# Editing a minibinder against endoribonuclease YbeY

The target is endoribonuclease YbeY from the Patescibacteria group.

Target sequence: MTDNFEVLNMTKGTLPSVPFEKIKTAILGEKYDLSLVFCGNRKSRELNRTYRDKDYPTNVLSFPLDKKSGEIFINPHVAKREASKFDKNYKNFVGFLFIHGCLHLKGMEHGSTMEKAELKFCKEFGI

Starting binder sequence: MSSKELFRIPLSNGLPATVRARFDPKRKRKYRVILLEPAPGMTMKDRQENYKEGKEIVEKMEQ

Folding the sequences together gives this model.
């Protein structure tokens, strides 16, 4: 357990067995300071409304705070509902969302480069 | 030896920052800022400025 990665679970459910710290280190490096927050629909909706101008809960939001720090918010309720749309079980979908969030914090934008990176890391971590 | 205390600190703009306290035997008490409470009209620049202020406050607390 390092000083540069922490998980805060604001929900009542248990977290899926995704190797979050290994994924974070592989994508962002050991020195990147990352907070991963699992939150419910109310918090997710508030954040999505404030920063994306969308008034509904969503599955993942990423916030780069400075060059070496960031936050990722994952909503397990939305993730459970959407997992089958991406042909993944719940655990693997949470893993995918976390990979996606880390790549955004690394500075990638949606496109073929990001999609190739997602496939690479999903394969590496069995997601 | 509590490693997961949560509390709030006020920022200069009146908004709270959530702080998670962690106790490390080698580094004494360490604090992590997590911005859990957005306010209407906040931008990403505002969030980044709030994070910077929160970090400055907790770094003084760690001394």
């Amino acid at each position: 357990m390092t000083d540069n990665f922490e998980v805060l679970n604001m929900t009542k459910g248990t977290l899926p067995s995704v190797p979050f710290e290994k994924i974070k280190t592989a994508i962002l490096g050991e020195k990147y300071d990352l907070s991963l927050v699992f939150c419910g629909n109310r918090k997710s909706r508030e954040l999505n409304r404030t920063y994306r101008d969308k008034d509904y809960p969503t599955n993942v939001l990423s916030f780069p705070l400075d060059k070496k720090s960031g936050e990722i918010f994952i909503n397990p309720h939305v993730a459970k509902r959407e997992a089958s749309k991406f042909d993944k079980n719940y655990k693997n979908f949470v893993g995918f969302l976390f990979i996606h969030g880390c790549l955004h914090l690394k500075g990638m934008e949606h496109g073929s480069t990001m999609e190739k990176a997602e496939l690479k890391f999903c394969k590496e971590f069995g997601i | 030896m509590s490693s997961k205390e949560l509390f709030r600190i006020p920022l200069s703009n009146g908004l709270p920052a959530t702080v998670r306290a962690r106790f490390d035997p080698k580094r004494k008490r360490k604090y992590r800022v997590i911005l859990l409470e957005p306010a209407p009209g906040m931008t990403m620049k505002d969030r980044q400025e709030n994070y910077k202020e929160g970090k400055e406050i907790v770094e003084k607390m760690e001394q």

All structures and outcomes described here are computed predictions, plausible but not confirmed by measurement.

## Trial 1: R47K

R47, in the binder's helix, forms a salt bridge with target E71, hydrogen-bonds to target Y51, and lies against that tyrosine, F63 and L65. What happens with lysine in its place?

Result: Predicted affinity is far lower, and the starting design remains the parent sequence. K47 keeps the salt bridge and packing but loses the hydrogen bond, while binder M44 loses contact with target P64. Charge alone seems insufficient: the site probably favors the reach and hydrogen bonding of arginine's guanidinium group.

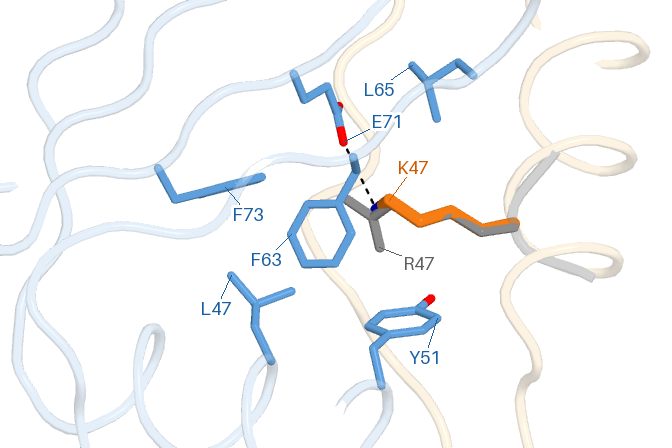
R47K, with the old side chain in gray, the new one in orange, and target residues including Y51, F63, L65 and E71 in blue. Throughout, dashed lines are the polar contacts of just the one model drawn; the description keeps to bonds found in a majority of the models.

## Trial 2: L36D

Binder loop residue L36 nestles against target L8, M10 and F73, and its backbone hydrogen-bonds to target K43. How does aspartate fare here?

Result: The design ranks lower, and the edit is dropped. D36 only grazes target K43, without the hydrophobic contacts or the backbone bond. A short, charged side chain is probably a poor match for this nonpolar patch.

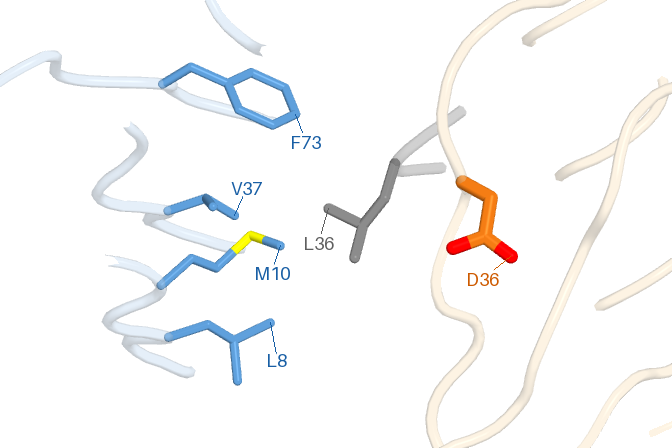
L36D beside target L8, M10, V37 and F73.

## Trial 3: R32Q

On the binder's third strand, R32 forms a salt bridge with target D33, rests against E6, and hydrogen-bonds to S35 and the D3 backbone. What does neutral glutamine do?

Result: The ranking is about the same, and the parent sequence keeps R32. Q32 hydrogen-bonds to target D33 and S35 and still touches E6. Binder R22 picks up the target D3 backbone, and binder K55 pairs with target D33, which may compensate for the missing arginine.

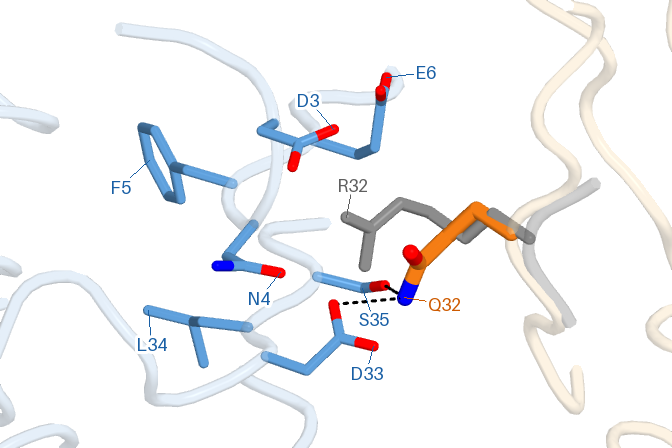
R32Q among target residues including D3, E6, D33 and S35.

## Trial 4: I34L

Binder I34, also on the third strand, sits against target L8 and S35. What follows from swapping it for its isomer, leucine?

Result: The modelled interface improves, and I34L enters the parent sequence. L34 contacts target E6 and L8. Its binder neighbor L35 gains contact with target M10 and F73 while giving up a backbone hydrogen bond to target E71. Moving the side chain's branch point outward may let this segment settle better on the hydrophobic surface.

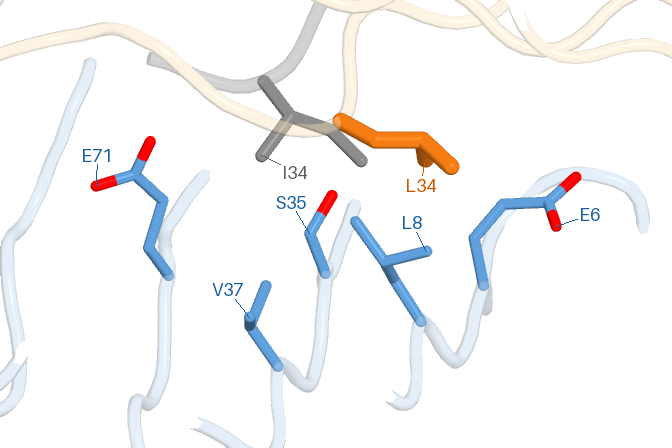
I34L with target E6, L8, S35, V37 and E71.

## Trial 5: F23K

F23 lies in a binder loop and makes no lasting contact with the target. What is the effect of lysine there?

Result: The predicted effect is positive, so F23K is carried forward. K23 has no stable target partner either, but the adjacent binder R22 now engages target D3 through packing, a salt bridge and a hydrogen bond to its backbone. The benefit may be indirect, arising from a shifted loop or extra positive charge near the target's acidic N-terminal stretch.

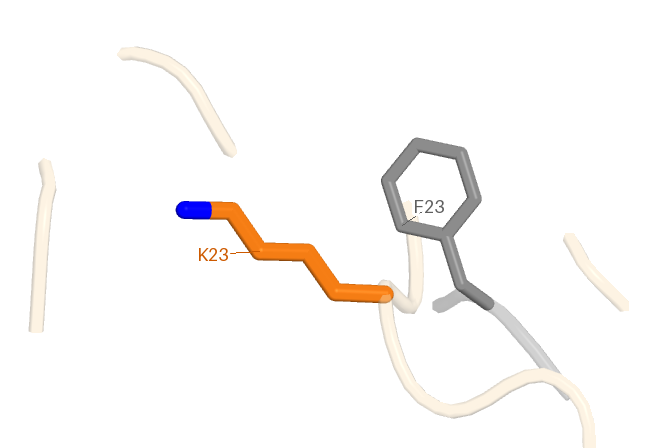
F23K, with no target residue near enough to be drawn.

## Trial 6: L36Y

In the current parent sequence, binder loop residue L36 only brushes target L65 and E71. How does tyrosine compare?

Result: This design ranks far lower, and leucine stays. Y36 reaches target M10, K43 and F73, with a backbone hydrogen bond to K43. However, binder L35 loses target F73, and binder R29 loses its salt bridge to target D3 and hydrogen bond to N4. The bulky ring may make its contacts at the expense of the wider fit. Together with L36D, this suggests a preference for a medium-sized aliphatic side chain.

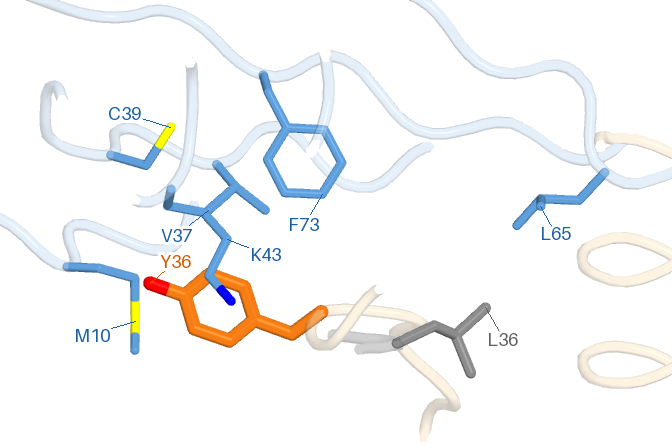
L36Y near target residues including M10, K43, L65 and F73.

## Trial 7: M42F

Binder M42, in the loop before the helix, lightly touches target T50 and Y51. What happens when it becomes phenylalanine?

Result: Predicted affinity is lower, so M42 is retained. The ring makes the same marginal contacts, while binder R22 and R29 lose interactions with target D3. A rigid ring may be harder to accommodate than flexible methionine, though the local contacts do not explain the decline.

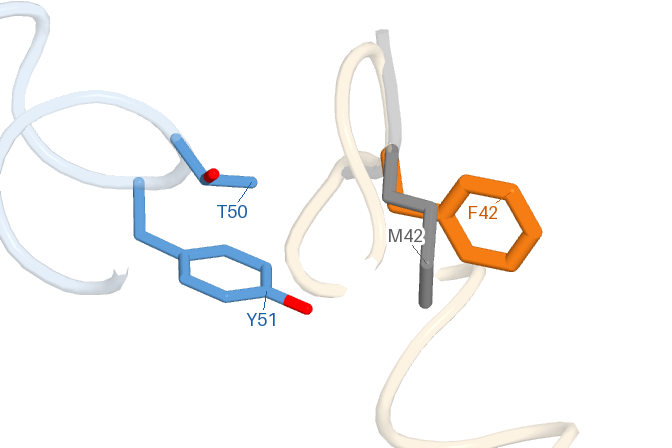
M42F next to target T50 and Y51.

## Trial 8: A39G

Binder loop residue A39 makes only glancing contact with target T50. What comes of removing its methyl group?

Result: The modelled interface deteriorates, and the edit is discarded. G39 still skims target T50, and binder R47 gains contact with target F63, but binder R22 lets go of target D3. Glycine may loosen the loop, although nothing at position 39 itself reveals a cause.

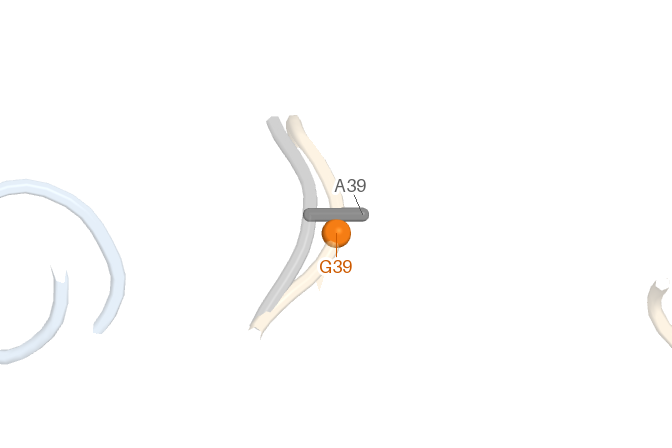
A39G, with no target residue close enough to appear.

## Trial 9: R22V

From the binder's second strand, R22 forms salt bridges with target D3 and E6, and also lies against D3 and hydrogen-bonds to its backbone. How does valine perform?

Result: The predicted effect is negative, leaving the parent sequence unchanged. V22 touches target E6 but makes none of those polar interactions, and binder R29 also loses its bonds to target D3 and N4. This acidic stretch probably prefers a partner that can donate hydrogen bonds.

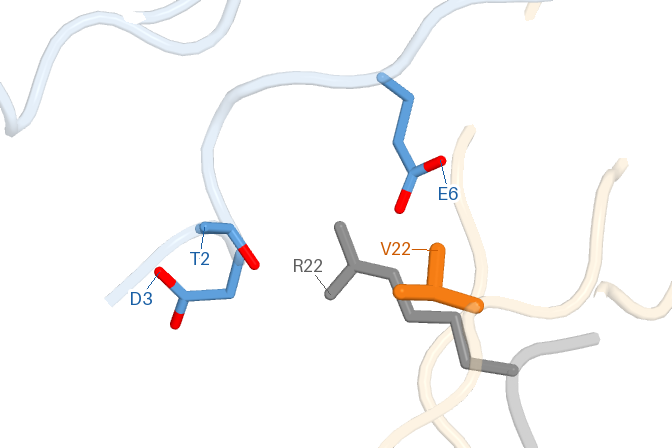
R22V with target T2, D3 and E6.

## Trial 10: V33T

V33, on the binder's third strand, has only faint contact with target S35. What does threonine, similar in shape but polar, change?

Result: The variant ranks lower and is set aside. T33 remains at the fringe of target S35. Binder R32 gains a hydrogen bond to the target L34 backbone, while binder R29 loses its salt bridge with target D3. Valine may matter mainly for the binder's own fold, where a hydroxyl could be less welcome than a methyl.

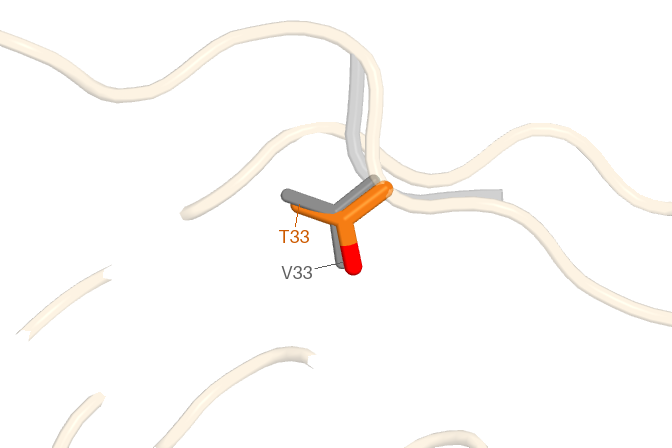
V33T, with no target residue within drawing range.

## Trial 11: L6M and R47M

L6, on the binder's first strand, scarcely reaches target L8. The helix residue R47 rests against target Y51 and L65, hydrogen-bonds to that tyrosine and pairs with target E71. What if both become methionine?

Result: Predicted affinity is much lower, and neither edit is kept. M6 now leans on target L8, and M47 on target Y51, F63 and L65, but arginine's salt bridge and hydrogen bond are gone. Binder L34 and L35 lose packing too. The earlier R47K result makes the missing arginine a likely cause, although this trial cannot separate the two edits.

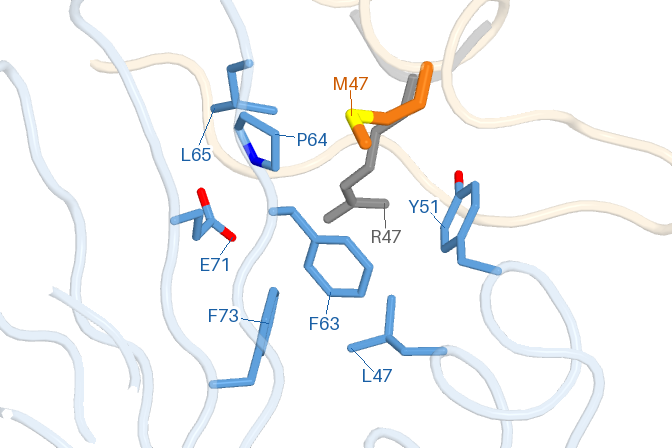
R47M among target residues including Y51, F63, L65 and E71.

## Trial 12: R20L and R22H

On the binder's second strand, R20 forms a salt bridge with target E6 and hydrogen-bonds to the V7 backbone, while R22 pairs with target D3 and E6. How do leucine and histidine, respectively, fare?

Result: The design ranks higher, and both edits join the parent sequence. L20 lies against target E6 and L8, and H22 hydrogen-bonds to E6. Binder K4 takes over both of R20's former bonds, and binder L6 closes in on target L8. The pair may succeed by covering that leucine while keeping polar partners for E6, but neither edit can be credited alone.

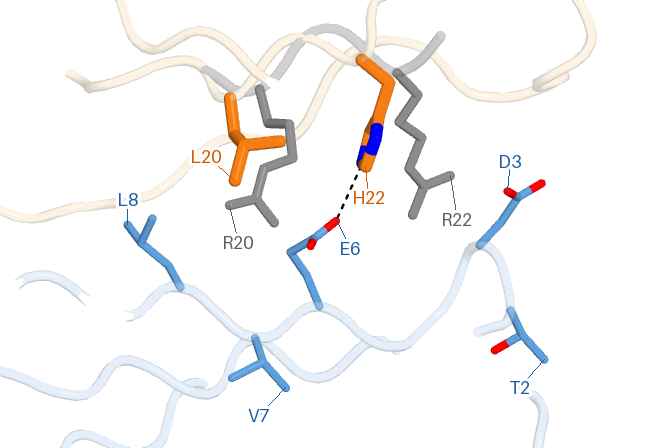
R20L and R22H with target T2, D3, E6, V7 and L8.

## Trial 13: Y51F

The binder's own Y51, in its helix, contacts target L65 and S69 and hydrogen-bonds to the serine. What happens without its hydroxyl?

Result: Predicted affinity is essentially unchanged, and tyrosine stays in the parent sequence. F51 retains the packing and loses only the hydrogen bond, suggesting that this bond contributes little overall.

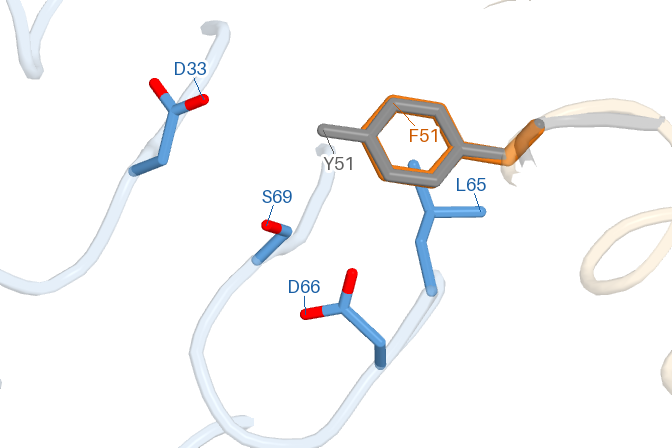
Binder edit Y51F beside target D33, L65, D66 and S69.

## Trial 14: L35G

Binder loop residue L35 now hydrogen-bonds to target E71 through its backbone. What is the effect of removing its side chain?

Result: The modelled interface deteriorates, so L35 remains. G35 has no persistent target contact, and binder L36 loses target M10 and V37, although binder L34 gains packing. Leucine probably helps hold the loop in a shape that presents both its backbone and its neighbor to the target.

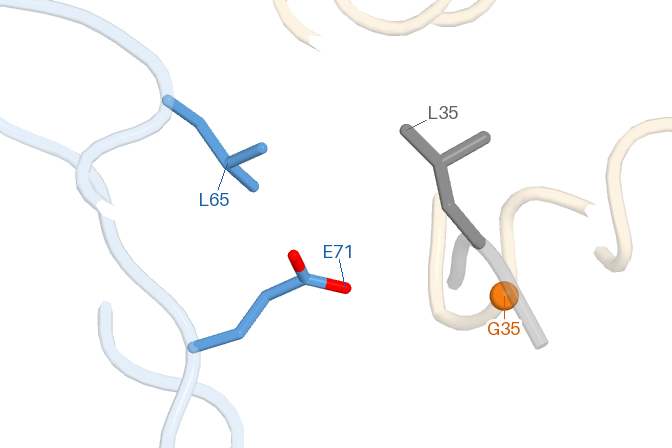
L35G near target L65 and E71.

## Trial 15: P38T

P38, in a binder loop, rests on the target helix at E46, L47 and T50. How does threonine compare?

Result: The predicted effect is roughly neutral, and the edit is not adopted. T38 preserves those contacts and adds packing and a hydrogen bond with target Y51. The new bond may merely offset the cost of removing water from the hydroxyl or losing proline's rigidity.

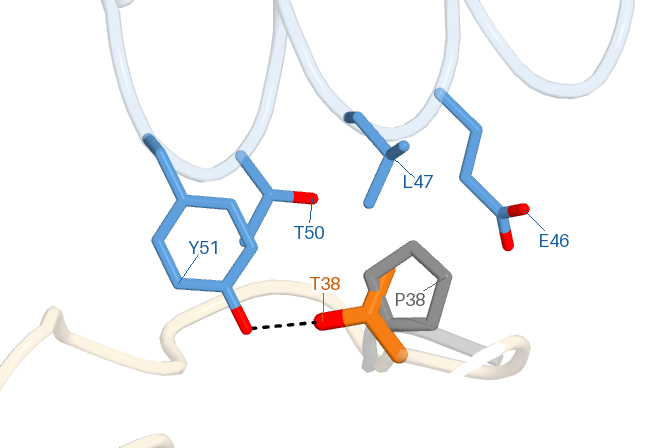
P38T with target E46, L47, T50 and Y51.

## Trial 16: L20F and A39Q

Binder strand residue L20 contacts target E6 and L8, while binder loop residue A39 just grazes target T50. What follows when they become phenylalanine and glutamine?

Result: The pair ranks lower and is not carried forward. F20 touches target E6 but no longer L8, and Q39 still hardly meets target T50. Binder K4 loses its hydrogen bond to the target V7 backbone, and binder L36 loses target V37. The ring may fit less well than leucine, but either edit could be responsible.

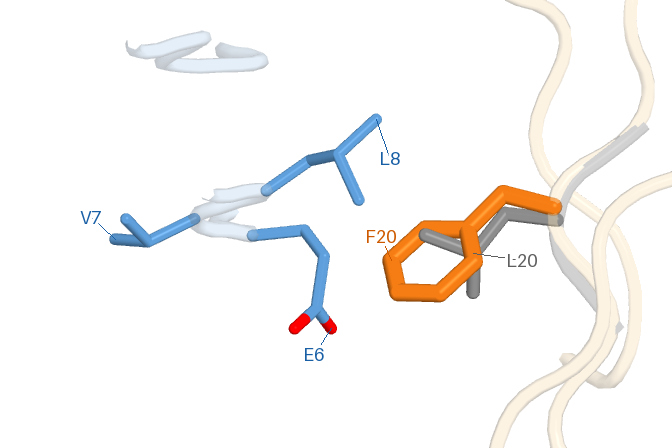
L20F beside target E6, V7 and L8.

## Which design ranks highest?

The best design comes from trial 12 and carries R20L, R22H, F23K and I34L. It ranks far higher than the starting design, and its interface is predicted with confidence.

Final binder sequence: MSSKELFRIPLSNGLPATVLAHKDPKRKRKYRVLLLEPAPGMTMKDRQENYKEGKEIVEKMEQ

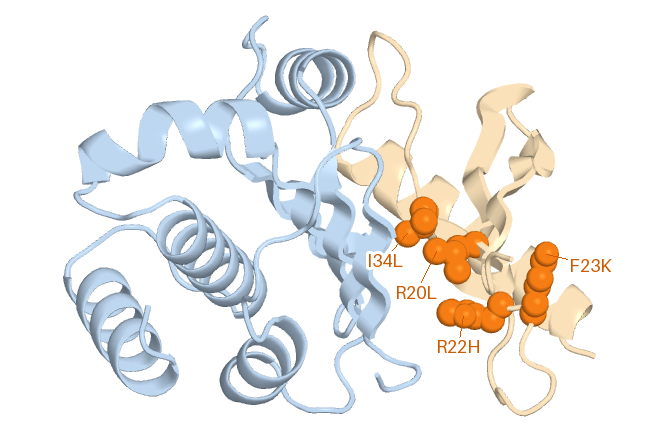
The final complex, with the target in pale blue, the binder in pale orange, and side chains that differ from the start as orange spheres.

## What does this target want from a binder?

The predictions most strongly favor arginine at binder position 47, where it bonds to target Y51 and E71 and lies against F63 and L65. Both designs that replace it rank far lower.

For the hydrophobic surface around target L8, M10, V37 and F73, they favor leucines at binder positions 34 to 36. L36 covers the surface directly in the final model, while L34 and L35 may help position it.

Along the target's acidic N-terminal stretch, the favored arrangement combines binder L20 against target L8 with hydrogen-bond donors, H22 and K4, at target E6. Binder R27, R29 and R32 engage target D3, and lysine is preferred to phenylalanine at binder position 23 despite having no direct partner.

The modelled interface tolerates binder Q32, T38 and F51. The predictions argue against aspartate or tyrosine at binder position 36, glycine at 35 or 39, valine at 22, threonine at 33, phenylalanine at 42, and the combination of F20 with Q39.